# Antibody Fv variants against the yeast eIF3b RRM domain

The target is the RRM domain of eukaryotic translation initiation factor 3 subunit B from Saccharomyces cerevisiae.

Target sequence: QYIVVNGAPVIPSAKVPVLKKALTSLFSKAGKVVNMEFPIDEATGKTKGFLFVECGSMNDAKKIIKSFHGKRLDLKHRLFLYTMKD

Starting Fv, with heavy (HC) and light (LC) chains each numbered sequentially: VH: QVQLVQSGAEVKKPGSSVKVSCKASGGTFLLDVIHWVRQAPGQGLEWMGEIGILSDETDYNQRFKGRVTITADESTSTAYMELSSLRSEDTAVYYCARRRSLLVIYALDIWGQGTLVTVSS VL: DIVMTQTPLSLSVTPGQPASISCRSSQSLSDEDEKRYLHWYLQKPGQSPQLLIYEVSNRASGVPDRFSGSGSGTDFTLKISRVEAEDVGVYYCMQNLETPITFGQGTKLEIK

Every structure and binding outcome here is a computed prediction, not a measurement.

## 1. LC Y37F

LC Y37, in CDR-L1, rests against target R72. Compared with the starting design, Y37F is computed to be positive for binding, and it becomes the working design.

The pose shifts, and LC F37 touches target L75 as well as R72. HC E50 and D56 gain salt bridges to target K76 and K15, respectively. Removing the hydroxyl probably makes the ring a better neighbor for the nonpolar leucine.

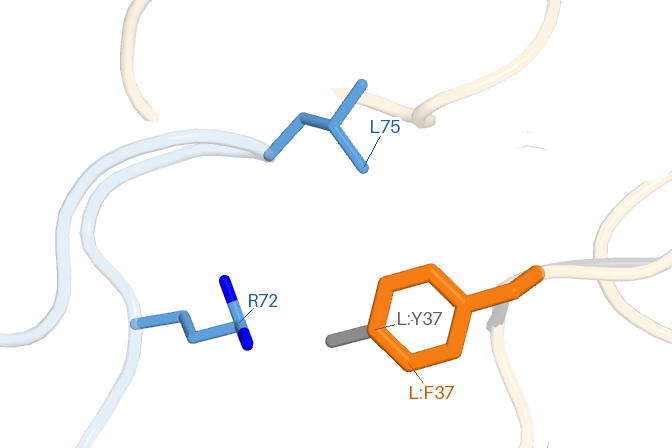
LC Y37F, with the old side chain gray, the new one orange and target R72 and L75 blue, and the old binder overlaid on the new pose. Each close-up shows one of several predicted models, with close polar atoms joined by dashes; the text goes by what most predictions agree on, which may be fewer bonds.

## 2. HC L103M / LC E34D

HC L103 in CDR-H3 contacts target L26 and L73 and shares a backbone hydrogen bond with L73. LC E34 in CDR-L1 has no stable partner. The modeled complex suggests that the pair tightens binding, and both mutations are kept.

HC M103 retains only the backbone bond, while LC D34 forms a salt bridge with target R72. The shorter acid may place its charge better, though neither mutation is tested alone.

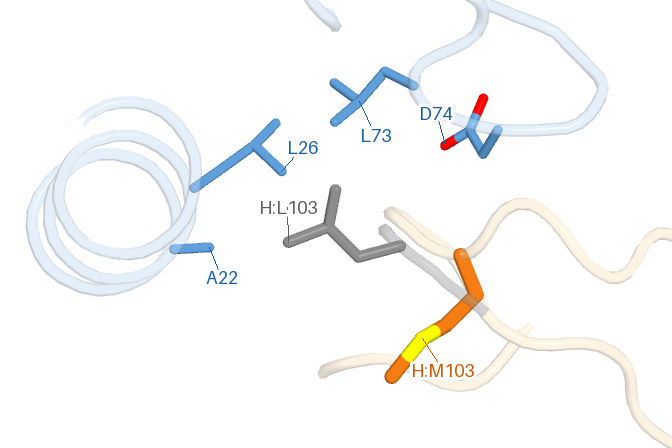
HC L103M beside target A22, L26, L73 and D74.

## 3. HC G52D / LC E32G

Neither HC G52 in CDR-H2 nor LC E32 in CDR-L1 consistently touches the target. The variant is predicted to bind more strongly and becomes the working design.

The new residues make no lasting contact either, and some packing on target V18 and R72 disappears. The contacts do not explain the gain, although removing one glycine and adding another could alter the shapes these loops prefer.

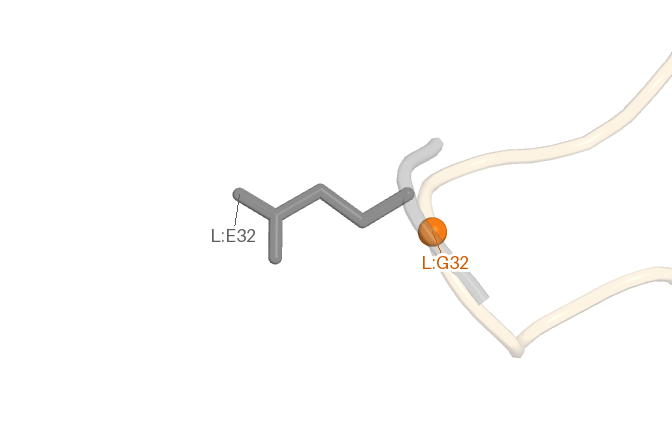
LC E32G, with no target residue near enough to draw.

## 4. HC Y106L / LC D31E

HC Y106 in CDR-H3 lies against target D74 and L75. LC D31 in CDR-L1 forms salt bridges with target R72 and R78, plus a backbone hydrogen bond to R78. The computed effect on binding is strongly negative, so the working design stands.

HC L106 touches target R72, D74 and L75, and LC E31 keeps both bridges but loses the backbone bond. The cost could come from the missing ring, the longer acid or both.

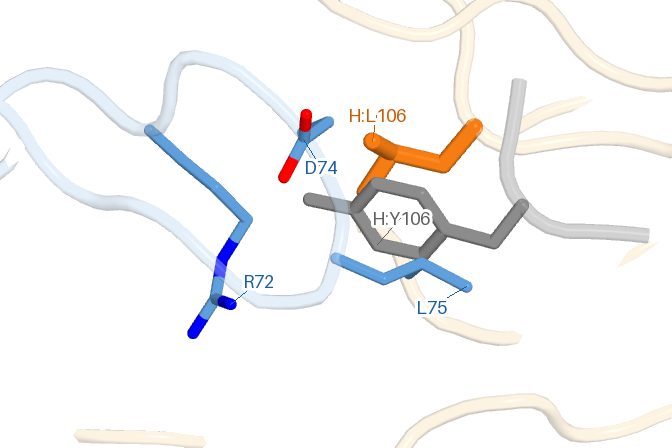
HC Y106L with target R72, D74 and L75.

## 5. HC V104Q / LC F37Y

HC V104 in CDR-H3 contacts target R72, and LC F37 contacts target L75. Modeling suggests that these mutations loosen binding, and they are dropped.

HC Q104 loses its contact, while LC Y37 touches both target residues and hydrogen bonds to R72. The result fits the earlier preference for phenylalanine, but losing the valine's packing may also contribute.

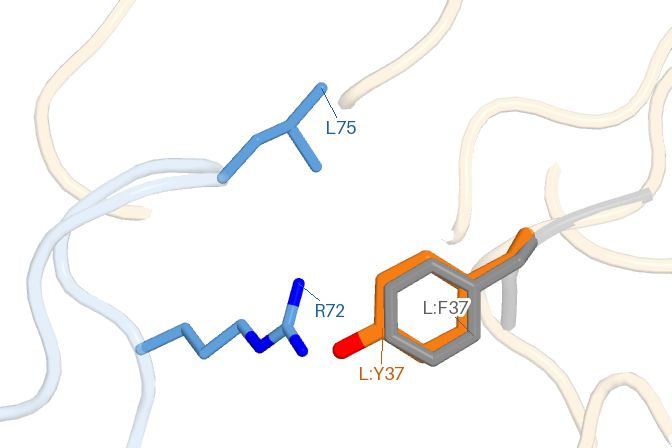
LC F37Y near target R72 and L75, with the old binder overlaid on the new pose.

## 6. HC S101G

HC S101 in CDR-H3 only grazes target D74. The S101G variant is expected to bind less strongly, so serine stays.

Glycine grazes the same residue, but neighboring HC L102 loses its backbone hydrogen bond to target D74. Added flexibility may unsettle the loop, which would make serine useful despite its slight contact.

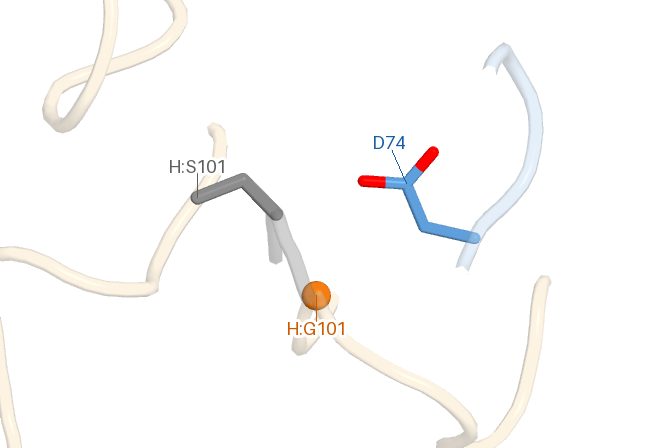
HC S101G next to target D74.

## 7. HC L54R/S101Y

HC L54 in CDR-H2 sits against target I11, and HC S101 brushes target D74. The pair is computed to be strongly negative for binding and is not kept.

No reliable pose emerges, so new contacts cannot be assigned. A charge at a hydrophobic contact and a bulky ring in place of serine are both plausible causes.

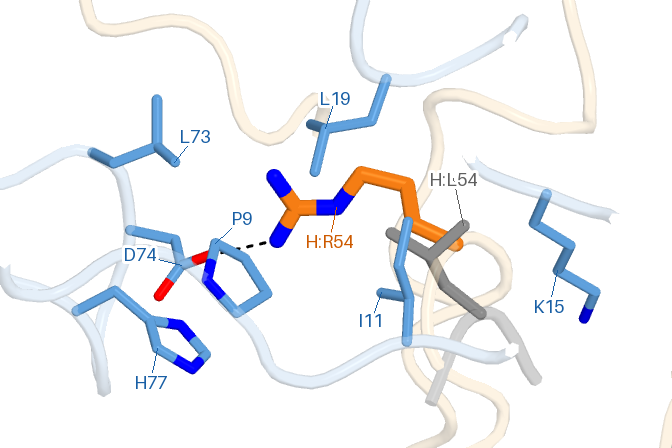
HC L54R with target P9, I11, K15, L19, L73, D74 and H77.

## 8. HC L102K / LC N96M

HC L102 in CDR-H3 nestles against target L19 and L73 and makes a backbone hydrogen bond to D74. LC N96 in CDR-L3 touches target L75. The modeled complex points to much looser binding, leaving the working design unchanged.

The pose moves, HC K102 finds no stable partner, and LC M96 only skims target L75. Lysine is probably a poor match for the two target leucines, although the LC mutation may share responsibility.

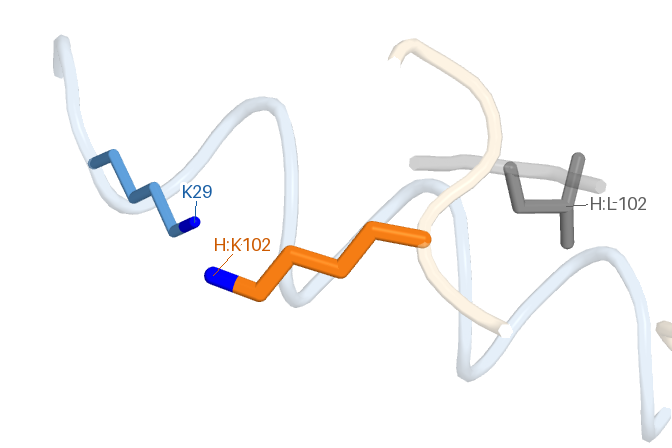
HC L102K and target K29, with the old binder overlaid on the new pose.

## 9. HC V33T

HC V33 in CDR-H1 has no persistent target contact. The V33T variant is predicted to bind far less strongly and is set aside.

Threonine makes no stable contact either, yet CDR-H3 contacts change. HC L102 trades its backbone bond with target D74 for one with L73, and HC M103 meets target L26 and F68. Valine may support the neighboring loop in a way that the similarly sized but polar threonine cannot.

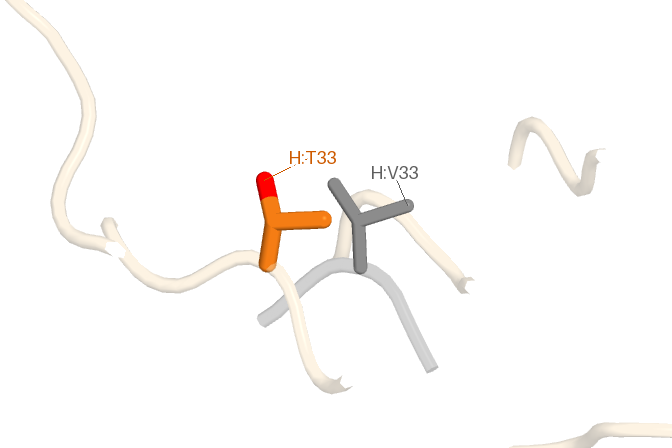
HC V33T, with no target residue within drawing range.

## 10. HC I53L

HC I53 in CDR-H2 makes a backbone hydrogen bond to target K15. Computed against the working design, I53L is about flat for binding, and isoleucine stays.

Leucine preserves the bond, as might be expected when the side chain takes no part in it. The backbone bond between HC S55 and target K46 disappears at no evident cost.

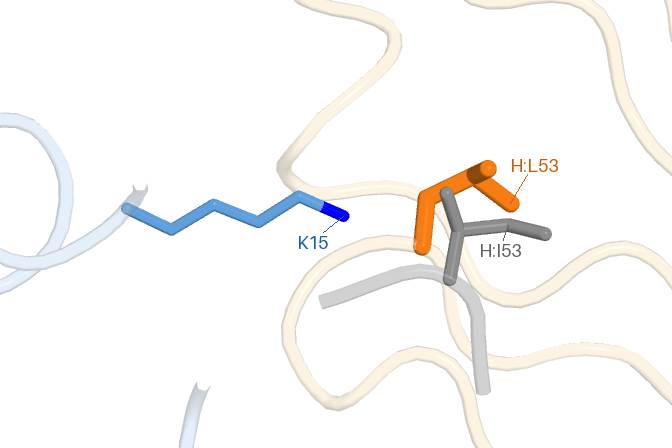
HC I53L beside target K15.

## 11. HC R99G/Y106R

HC R99 in CDR-H3 lies along target L75 and K76, close to the lysine's like charge. HC Y106 covers target D74 and L75. The model suggests that the pair greatly loosens binding, and neither mutation is retained.

HC G99 has no stable contact, and HC R106 only brushes target R72, D74 and L75. Lost packing at both positions likely outweighs any relief from repulsion.

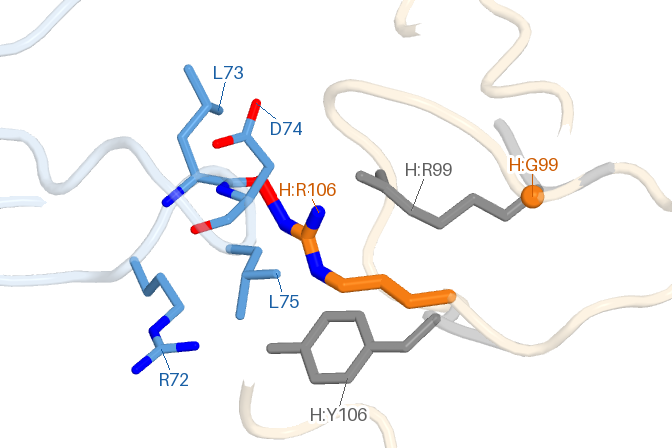
HC R99G/Y106R with target R72, L73, D74 and L75, and the old binder overlaid on the new pose.

## 12. HC L102V / LC D31Q

HC L102 contacts target L19, L73 and D74, while LC D31 pairs with target R72 and R78. The variant is expected to bind less strongly and is not adopted.

The shorter HC V102 reaches only target L73, and neutral LC Q31 offers a hydrogen bond to target R72 in place of the salt bridges. Either reduced hydrophobic reach or lost charge pairing could account for the decline.

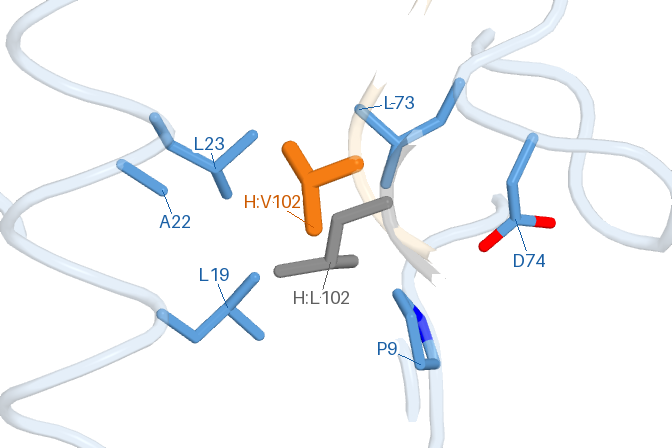
HC L102V among target P9, L19, A22, L23, L73 and D74.

## 13. HC S55E/Y106K

HC S55 in CDR-H2 has a backbone hydrogen bond to target K46, and HC Y106 rests on target D74 and L75. The computed outcome is negative for binding, so the working design holds.

HC E55 touches target P9, forms a salt bridge with K76, and hydrogen bonds to H77 and the V10 backbone. HC K106 keeps only target L75. Losing the ring may cost more than glutamate adds, but the two effects are not separated.

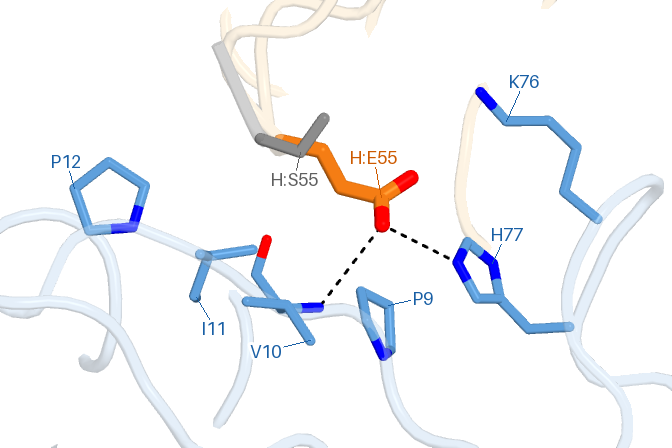
HC S55E with target P9, V10, I11, P12, K76 and H77.

## 14. HC S55T

This mutation adds a methyl group to HC S55, the backbone hydrogen bond partner of target K46. The modeled complex suggests essentially unchanged binding, and serine remains.

HC T55 makes only glancing contact with target P9, V10, I11 and K46. As with HC I53L, the hydrogen bond appears dispensable.

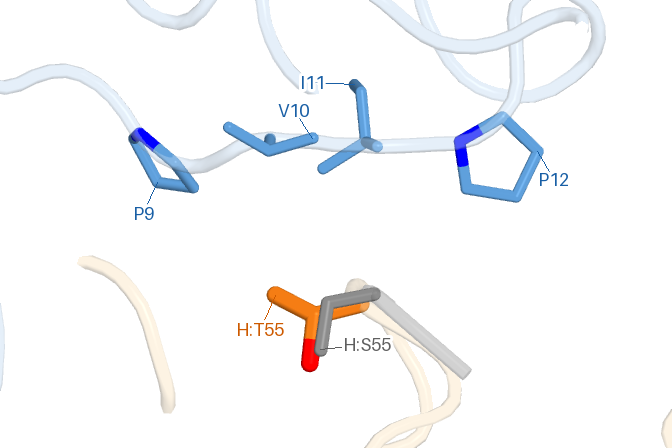
HC S55T near target P9, V10, I11 and P12.

## 15. LC I101F

LC I101 in CDR-L3 has no consistent target contact in the working design. The I101F variant is predicted to bind about as strongly and is not carried forward.

The ring reaches target L75, and HC D59 gains a salt bridge to target K76. Several binder residues already surround target L75, so further packing there may add little.

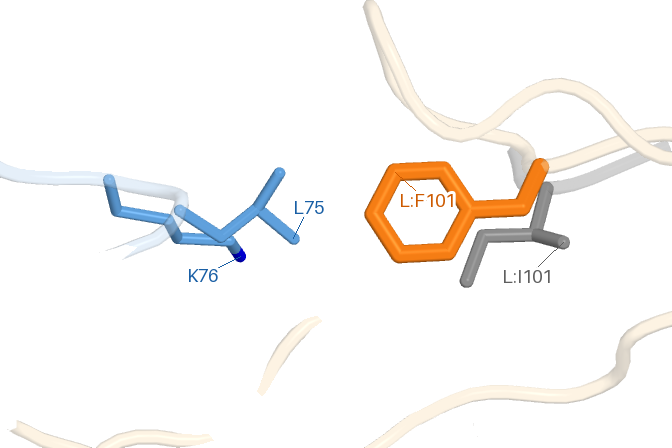
LC I101F beside target L75 and K76.

## 16. HC R99H

HC R99 presses against target L75 and K76 despite the nearby positive charge. R99H is computed to be strongly negative for binding, and arginine stays.

Histidine keeps only target L75. Backbone hydrogen bonds from HC L102 to target D74 and from LC D31 to target R78 also vanish. Arginine's long side chain probably provides reach and helps organize the surrounding loops.

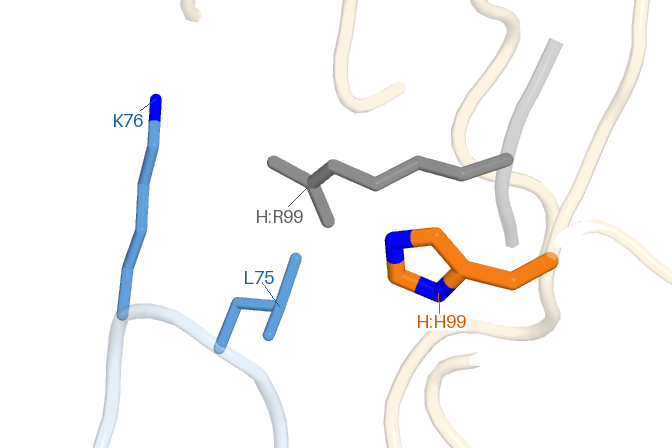
HC R99H with target L75 and K76.

## 17. HC R99Y/L102Y

HC R99 contacts target L75 and K76, and HC L102 contacts target L19, L73 and D74. Modeling suggests that the two tyrosines loosen binding greatly, and both are discarded.

HC Y99 touches target D74 and L75 but misses K76. HC Y102 adds target A22, and its backbone bond moves from D74 to L73. HC Y106 loses target L75. Given R99H, removing arginine may be enough to explain the result, leaving the effect of L102Y uncertain.

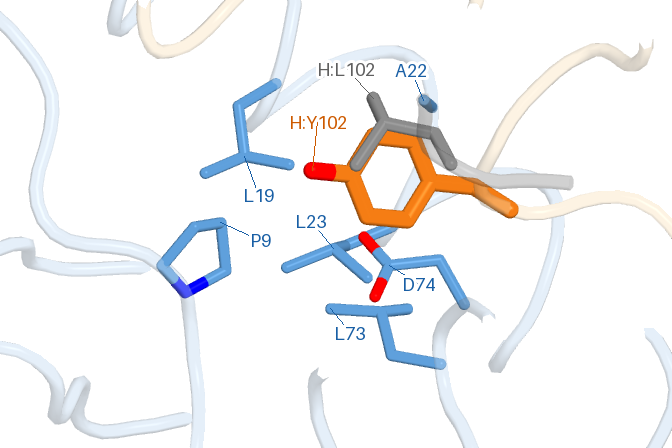
HC L102Y among target P9, L19, A22, L23, L73 and D74.

## 18. HC Y106D

The ring of HC Y106 lies over target D74 and L75. The Y106D variant is predicted to bind far less strongly, so tyrosine is retained.

Aspartate gains a salt bridge to target R72 and a hydrogen bond to the L75 backbone, but no longer packs against L75. HC L102 also loses target L19. The new polar bonds probably cannot offset the lost packing and the placement of an acid against target D74.

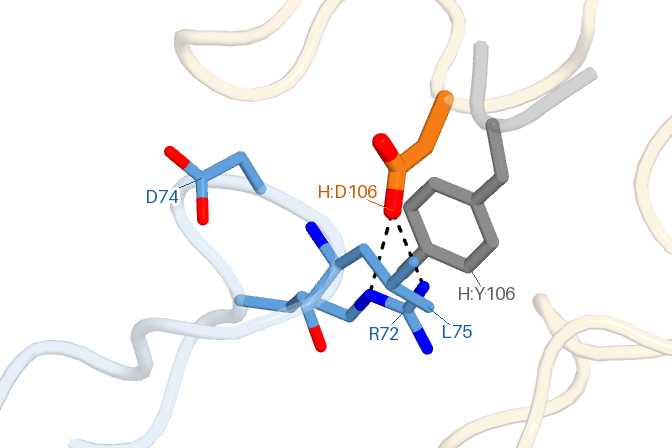
HC Y106D with target R72, D74 and L75.

## Final design

The best design is variant 3, which carries HC G52D/L103M and LC E32G/E34D/Y37F. It is predicted to bind far more strongly than the starting Fv, and its interface is modeled with confidence.

Final sequence: VH: QVQLVQSGAEVKKPGSSVKVSCKASGGTFLLDVIHWVRQAPGQGLEWMGEIDILSDETDYNQRFKGRVTITADESTSTAYMELSSLRSEDTAVYYCARRRSLMVIYALDIWGQGTLVTVSS VL: DIVMTQTPLSLSVTPGQPASISCRSSQSLSDGDDKRFLHWYLQKPGQSPQLLIYEVSNRASGVPDRFSGSGSGTDFTLKISRVEAEDVGVYYCMQNLETPITFGQGTKLEIK

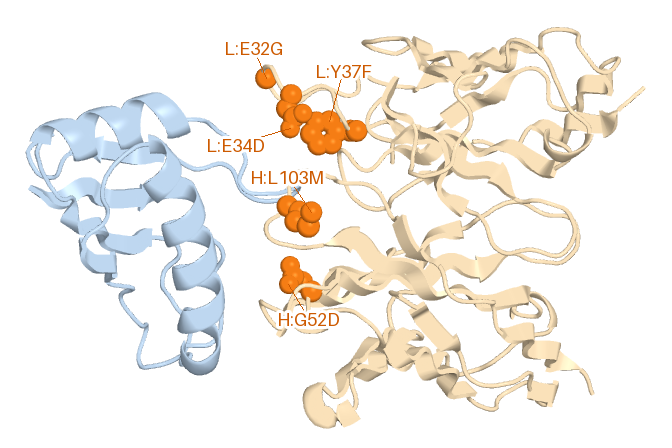
The whole final complex, with the target pale blue, the binder pale orange and side chains that differ from the start as orange spheres.

## What this target wants from a binder

The predictions favor nonpolar packing along the target loop from R72 to K76. Single mutations support phenylalanine over tyrosine at LC 37, a long arginine at HC 99 and a tyrosine ring at HC 106, all touching target L75. Leucine at HC 102 appears suited to target L19 and L73, though that evidence comes only from paired mutations.

Around this core, the favored models match basic target residues with acids. LC D31, D33 and D34 engage the target R72 and R78 pair, while HC D56 and framework E74 engage target K15. HC L30, L31 and L54 cover the hydrophobic patch at target V18 and I11.

The predictions also favor keeping HC V33 and S101, despite their minimal contact, and the HC D52 / LC G32 pair. HC 53, HC 55 and LC 101 tolerate the chemically similar replacements tried, without gain. The models argue against placing charges at hydrophobic contacts, trading core packing for extra polar bonds, and removing HC R99 merely because it sits near a like charge.